Our starting design is an 80-residue minibinder that lays its first strand alongside a strand of its target, a bacterial phosphoesterase.

Here is the target: MILAVMGDSHDHRRPLVAAVKRAMDEGAQALFHLGDLVSPFMLDILKDFPSRIYLVIGNNDGDPLTVSRMIPQECPQIREYARSITVDIEDLRVAAFHYPTFARSIAACGDFQIVLYGHTHKFSERRIGDTLLLNPGDLMGLHEEMSFCLIDTETMEVRRLFVS

And here is the binder: MIEISKEEFNRKLEDYYSNGYGPVPFFSVEEKDGKSIYRVAIQVSNGDGEPEEFYIEADKEEYEEYRKEFKKFLKWKRRQ

Structure prediction before any mutation:
């Protein structure tokens, strides 16, 4: 299974559109957005992704009530919308957070195969024991070129894809 | 991560496949402007804290060969 992992898009429509379209073209069957989507109107872009979505609440997501109300009507494929997400994908346990501190602590615990985080606007790929600890970078280009990731759950391959 | 020779990398990987000792190999691709860099890495615990990560860069054909061998090993391990 291919997982798409992105975040910190901060109302940047064109990079988010490009990332979602590329994830679809690559055959991703789940999408994680790791927070700081910001405006609820950005759901118009996420709804184009036809499969399940896991949406983390970040520090700049100021209107989570509006997003929560919109999901059933406009983007029901968003299966979870929360500050922390834990989900089983096939035989893998996946955790997703916005903040790196929680993600690092949970990865060290050893209960998960994949731990995802955002916030820093910097790509990071680490292994802590058998756990993949991944930040896909951002979709606004704050510190680095904009990127997102694909994870192949059969091999744990990480592909970092740049968006322009 | 520390780049090592392919010969040394294969020796470390063979130890893993033979004994099940140590962490699994990791596979990553960086793709920009239609160009790809393929890396295969292995993490080795030294017992003092942070593990060491060793890697090689491979061409696409070598990379896919490492992935194929790893998938074959995973299927075998699941039967054990």
């Amino acid at each position: 299974m291919i997982l798409a992992v992105m975040g910190d898009s901060h109302d940047h429509r064109r990079p988010l559109v490009a990332a979602v379209k590329r994830a679809m073209d690559e055959g991703a069957q789940a999408l994680f957005h790791l927070g700081d989507l910001v405006s609820p109107f950005m759901l118009d872009i996420l709804k184009d992704f036809p499969s399940r979505i896991y949406l983390v609440i970040g520090n700049n997501d100021g209107d989570p009530l509006t997003v929560s109300r919109m999901i059933p009507q406009e983007c029901p494929q968003i299966r979870e919308y929360a500050r922390s997400i834990t989900v089983d994908i096939e035989d893998l346990r996946v955790a997703a957070f916005h903040y790196p501190t929680f993600a690092r602590s949970i990865a060290a615990c050893g209960d998960f195969q994949i731990v995802l985080y955002g916030h820093t606007h910097k790509f990071s790929e680490r292994r802590i024991g058998d756990t993949l600890l991944l930040n896909p970078g951002d979709l606004m280009g704050l510190h680095e070129e904009m990127s997102f990731c694909l994870i192949d759950t059969e091999t744990m391959e990480v592909r970092r894809l740049f968006v322009s | 991560m520390i780049e090592i020779s392919k010969e040394e990398f294969n020796r470390k990987l063979e130890d893993y496949y033979s004994n099940g000792y140590g962490p699994v190999p990791f596979f990553s691709v960086e793709e920009k402007d239609g160009k790809s860099i393929y890396r295969v890495a292995i993490q080795v615990s030294n017992g003092d804290g942070e593990p060491e990560e060793f890697y090689i860069e491979a061409d696409k054909e070598e990379y896919e060969e490492y992935r194929k061998e790893f998938k074959k090993f995973l299927k075998w391990k699941r039967r054990q």

Every structure and outcome that follows is a model's prediction, with nothing measured in a lab.

Binder residues F27, V29 and E31 pair backbone to backbone with the target's V158, R160 and F162. Salt bridges flank this pairing, from binder E31 to target R22 and R159, and from binder K32 to target E145. The binder's second helix also leans in, with R67 bridging to target D152 and E157.

We begin with S to A at position 18 and F to H at position 27. Scoring this pair suggests far better binding. Position 18, in the first helix, has no lasting contact either way. H27 keeps the backbone bond to target V158 but gives up the packing against E157. Elsewhere, binder S28, L74 and K77 pick up target E125, T155 and D130, respectively, while binder R67 loses its hydrogen bond to T155. Perhaps the binder settles differently, though we cannot credit either mutation alone. Both carry forward.

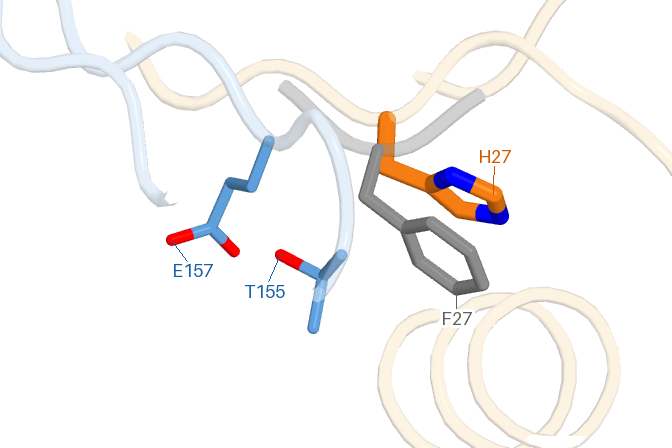
F to H at position 27, with the old side chain gray, the new one orange, and target T155 and E157 blue. Only one of the repeated predictions is pictured each time, with dashes for its possible hydrogen bonds; some don't hold up in repeat predictions, and the text doesn't count them.

Next come G to K at position 20, K to R at 32 and Q to R at 43. With these introduced, predicted affinity falls. Both arginines keep their predecessors' contacts, and loop position 20 stays unengaged. But binder S28 and R78 lose target E125 and L92, even as R67 regains its bond to target T155, so the cost may be indirect.

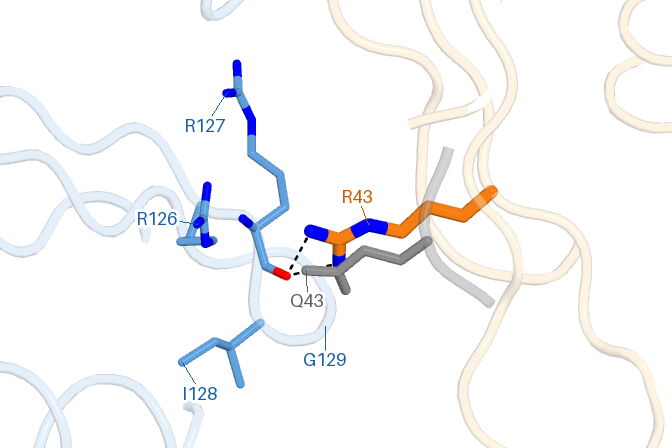
Q to R at position 43, beside target R126 through G129.

Now take H to Y at position 27, E to R at 53 and K to I at 71. The binder is predicted to grip far worse, and the model cannot place it reliably. K71 had a salt bridge to target E154, which isoleucine cannot make, and R53 would bring positive charge near target R127. Either could contribute.

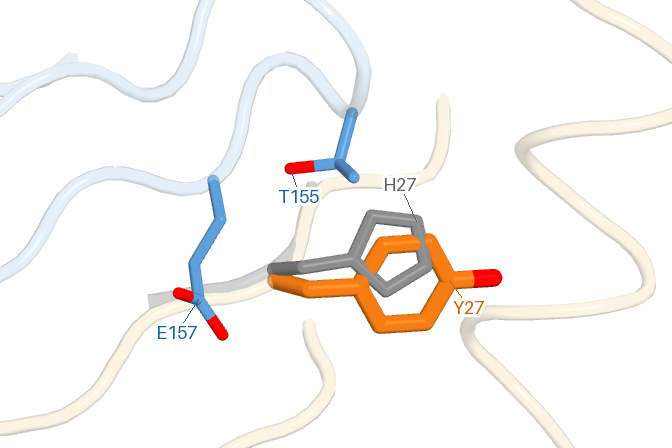
H to Y at position 27, near target T155 and E157.

With Q to R at position 43, F to H at 70 and K to R at 77, the binder is expected to bind much less tightly. No dependable arrangement emerges. F70 only grazed target T155, so the contacts explain little; possibly its ring supports the binder's own fold.

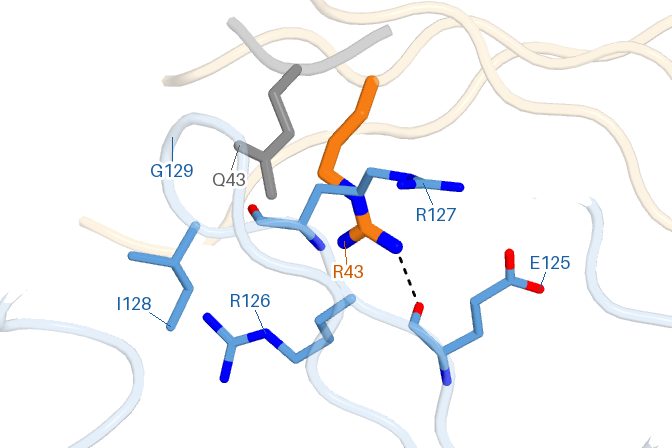
Q to R at position 43, alongside target E125 through G129.

Consider F to W at position 26, K to R at 32 and Q to R at 43. From what the model says, these likely enhance binding. Where F26 rested against target R127, the larger tryptophan spreads across E125, R126 and R127 and hydrogen-bonds to E125. Binder R32 keeps the bridge to target E145, and R43 the bond to target R127's backbone. The same arginines fared worse alongside K20, which points toward tryptophan as the helpful change without isolating it. We keep all three.

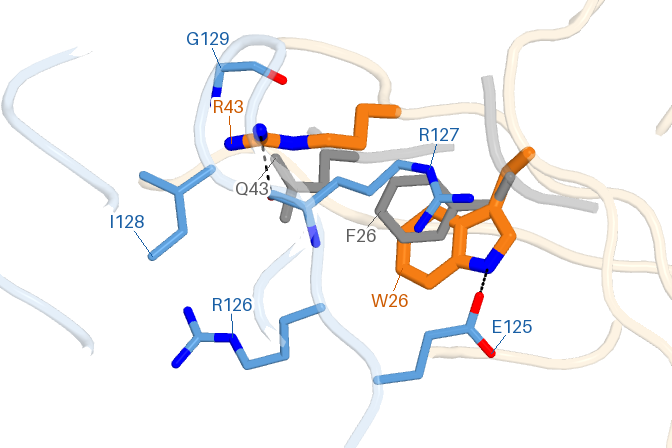
F to W at position 26 and Q to R at 43, with target E125 through G129.

Then we have H to R at position 27, L to M at 74 and K to R at 77. Modeling suggests much looser binding than the best design so far, with no trustworthy placement. H27 sat in the paired strand and L74 against target T155, and longer side chains may fit poorly there.

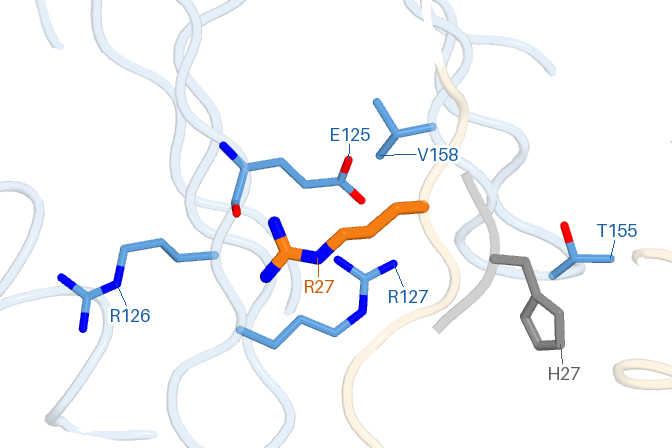
H to R at position 27, overlaid on the earlier pose, with target E125, R127, T155 and V158.

Scoring N to Y at position 46, G to S at 49 and R to K at 78 suggests far poorer binding. The binder's position becomes uncertain. R78 had touched target L92 and hydrogen-bonded to the backbone of T153, which the shorter lysine may not manage. The two loop residues had no stable contacts, but could affect the fold.

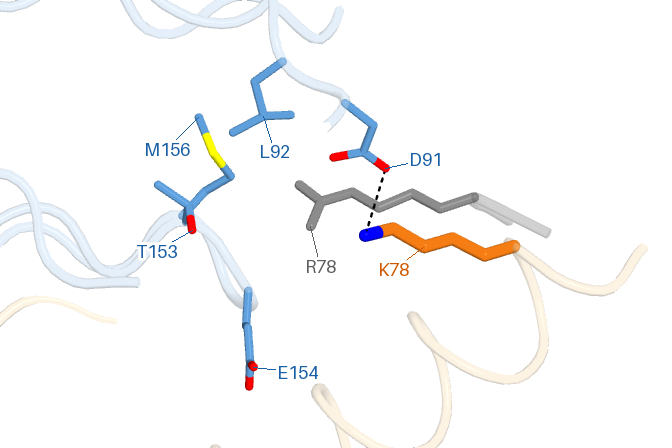
R to K at position 78, near target L92, T153 and M156.

With E to R at position 30, R to G at 32 and E to Y at 53 introduced, computed affinity drops sharply. There is no reliable complex to inspect. Glycine removes the side chain that bridged to target E145 and lay against F162, and its flexibility may also unsettle the strand.

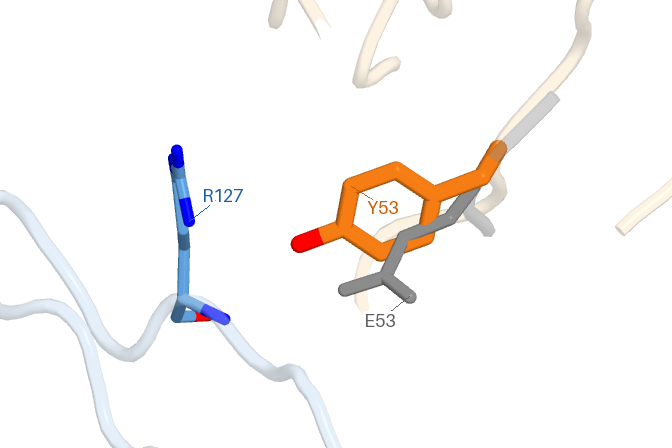
E to Y at position 53, overlaid on the earlier pose, beside target R127.

In the second helix, take R to Q at position 67 and K to E at both 71 and 77. The predicted grip is far worse, and the model finds no convincing fit. The old residues formed salt bridges with target D152, E157, E154 and D130. Removing positive charge and adding negative charge plausibly turns attraction to this acidic surface into repulsion.

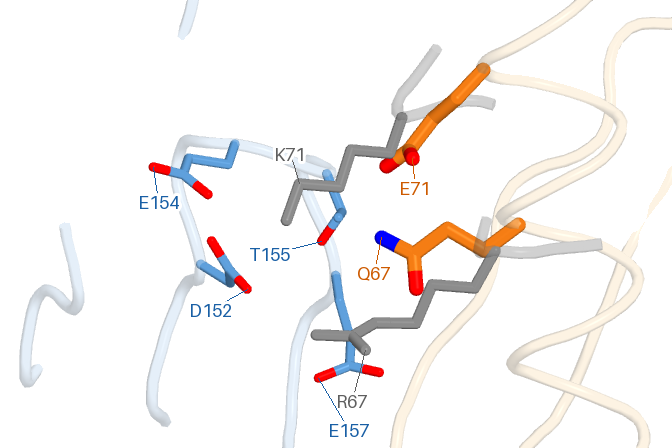
R to Q at position 67 and K to E at 71, overlaid on the earlier pose, with target D152, E154, T155 and E157.

With E to K at position 3 and V to T at 24, we expect much weaker binding. Neither loop residue had a lasting contact, and T24 now just brushes target D130. Binder W26, F70 and K71 lose packing against target R126, T155 and E154, respectively. That hints at a shift, but hardly explains so large a drop.

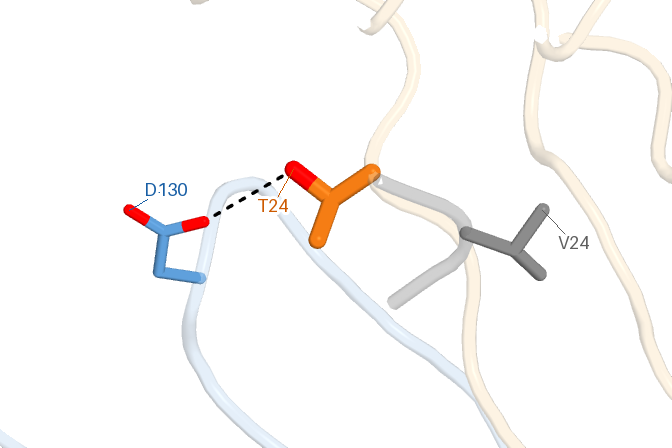
V to T at position 24 near target D130, with the old binder overlaid on the new pose.

Now we try H to K at position 27, V to R at 29 and K to Q at 71. By the model's account, these likely diminish binding greatly, leaving no clear docking. V29 paired with the target's strand and packed against E157 and R159. Arginine there could be repelled by R159, while glutamine at 71 forfeits the salt bridge to target E154.

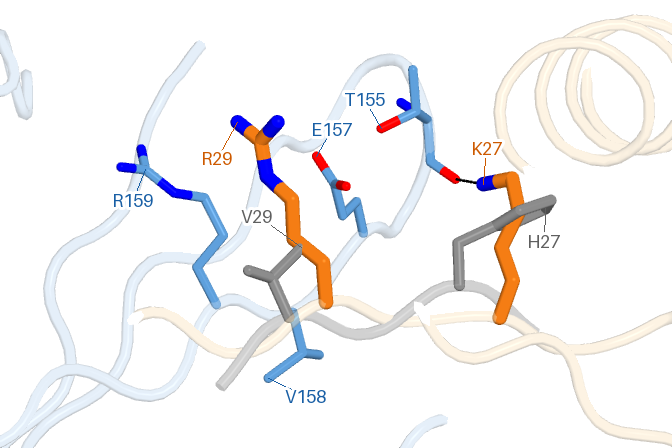
V to R at position 29 and H to K at 27, facing target T155, E157, V158 and R159.

For E to K at positions 30 and 31, with R to N at 67, modeling suggests much looser binding. The binder finds no secure seat. K31 would put positive charge against target R22 and R159, and the short, neutral N67 cannot replace the salt bridges to target D152 and E157.

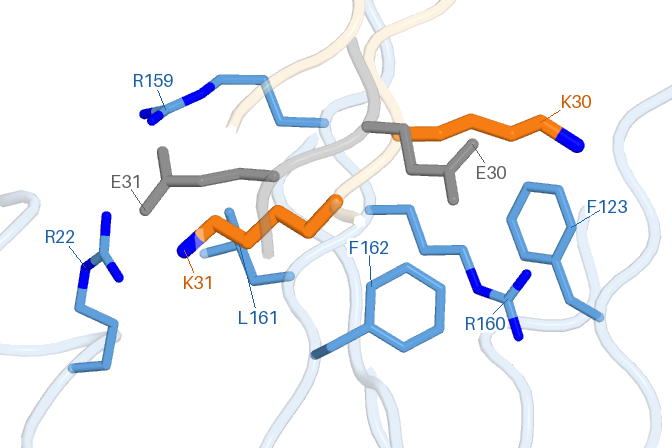
E to K at positions 30 and 31, overlaid on the earlier pose, with target R22, R159 and F162.

Scoring H to L at position 27, E to I at 30 and K to R at 77 suggests better binding. L27 keeps the strand pairing and adds packing against target E157. I30 lies on target F162 as glutamate did, and a nonpolar, strand-favoring residue plausibly suits that ring better. R77 retains the bridge to target D130 and now packs against it too. Binder V24 and L74 gain contacts with target D130 and M156, while W26 and F70 let go of target R126 and T155. All three mutations carry forward, sharing the credit.

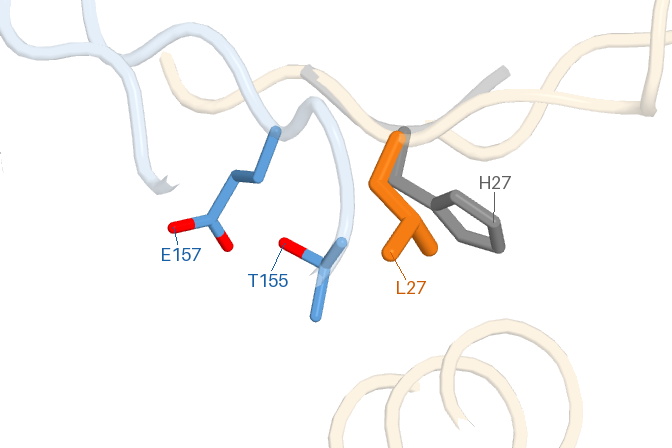
H to L at position 27, beside target T155 and E157.

With R to E at position 32, R to L at 43 and L to T at 74 introduced, predicted affinity falls steeply. No placement is convincing. E32 would face target E145 with a like charge, and the smaller, polar threonine probably covers target T155 and M156 less well than leucine.

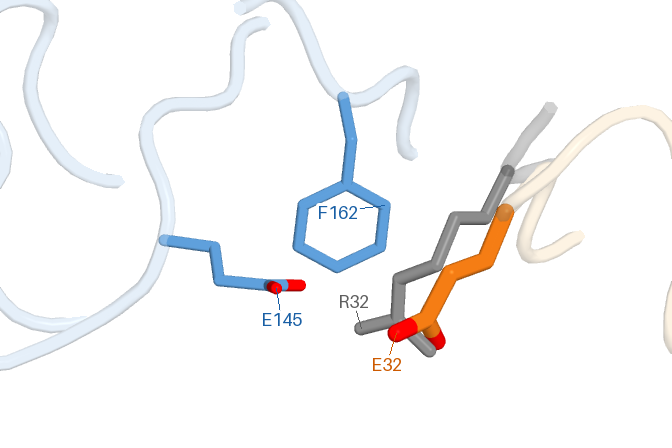
R to E at position 32, with target E145 and F162.

With L to F at position 27 and I to E at 30, both returns to starting residues, the modeled grip is far worse. The two positions keep their partners, yet binder V24 loses its bond to target D130, and K71 and L74 lose packing against target E154 and T155. The bulkier ring might nudge the helix away, or glutamate might suit target F162 less well.

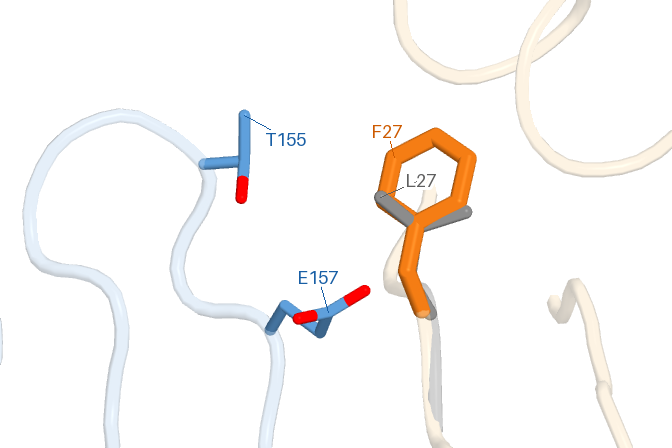
L to F at position 27, near target T155 and E157.

With V to I at position 24, E to L at 31 and R to Q at 67, the binder is expected to hold much less tightly. L31 still touches target L161 and pairs with R160, but loses the bridges to R22 and R159 and the backbone bond to F162. Q67 offers only a hydrogen bond to target E157, and I24 merely skims target G129 and D130. Lost charge pairing is a likely cause.

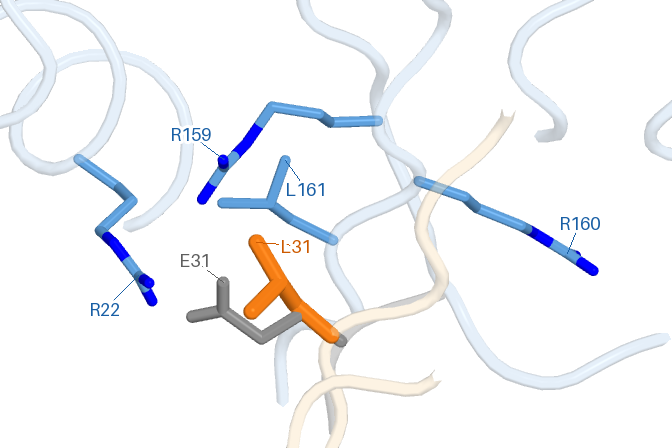
E to L at position 31, with target R22, R159, R160 and L161.

Take L to F at position 27 with R to K at 78. The model says this likely weakens binding a great deal, and it cannot settle on an arrangement. Leucine's fit against target E157 and arginine's reach to target L92 and T153 are both at stake, and we cannot separate them.

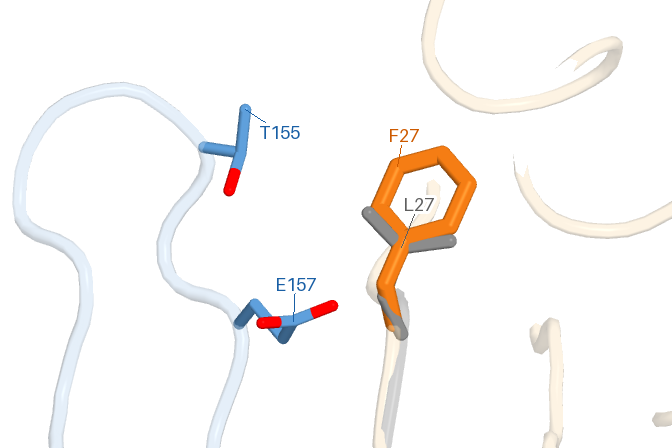
L to F at position 27, beside target T155 and E157.

For L to F at position 27 with G to S at 49, modeling suggests far looser binding than the best design so far, again without a reliable placement. Since G49 had no lasting target contact, suspicion falls on the recurring phenylalanine. Still, S49 also appeared in an earlier poor variant, and that loop may need glycine's flexibility.

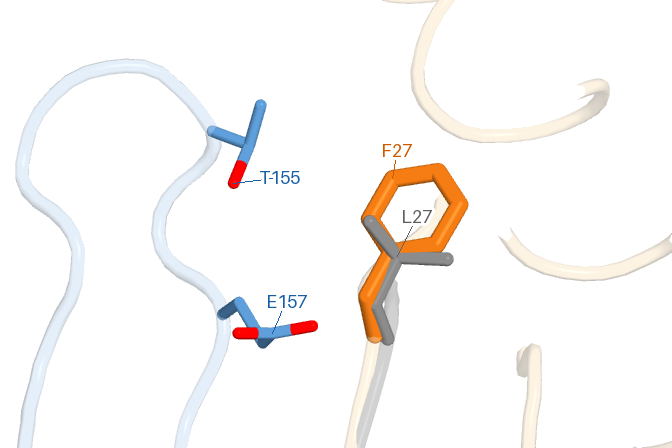
L to F at position 27, shown with target T155 and E157.

So the best design overall carries A18, W26, L27, I30, R32, R43 and R77. Its interface is confidently modeled, and it is predicted to bind far better than the start.

Here is its sequence: MIEISKEEFNRKLEDYYANGYGPVPWLSVIERDGKSIYRVAIRVSNGDGEPEEFYIEADKEEYEEYRKEFKKFLKWRRRQ

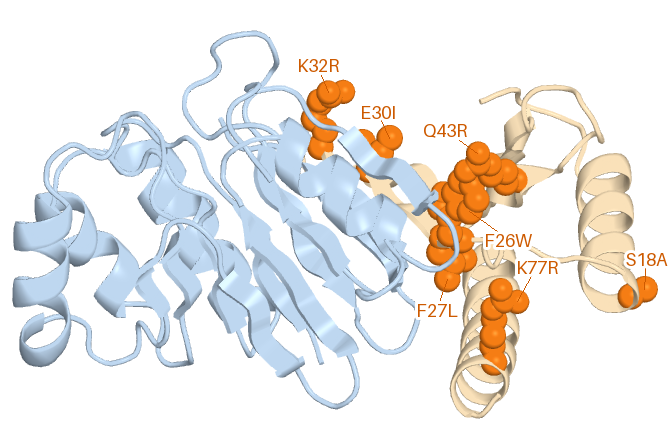
The whole final complex, with the target pale blue, the binder pale orange, and side chains that differ from the start as orange spheres.

What does this target want? The predictions favor a binder strand whose positions 27, 29 and 31 pair with target V158, R160 and F162. Along it, they favor tryptophan at 26 against target R127, leucine at 27 and valine at 29 against target E157, and isoleucine at 30 against target F162. They also favor matched charges: glutamate at 31 for target R22 and R159, a positive residue at 32 for target E145, and positive residues at 67, 71 and 77 facing the target's acidic patch. Binder L74 and R78 round out the helix's hold.

The predictions argue against reversing or removing those charges, and against phenylalanine, tyrosine or long positive side chains at 27. Even loop changes with little target contact deserve caution. Because the mutations always came in groups, these preferences are best supported in combination.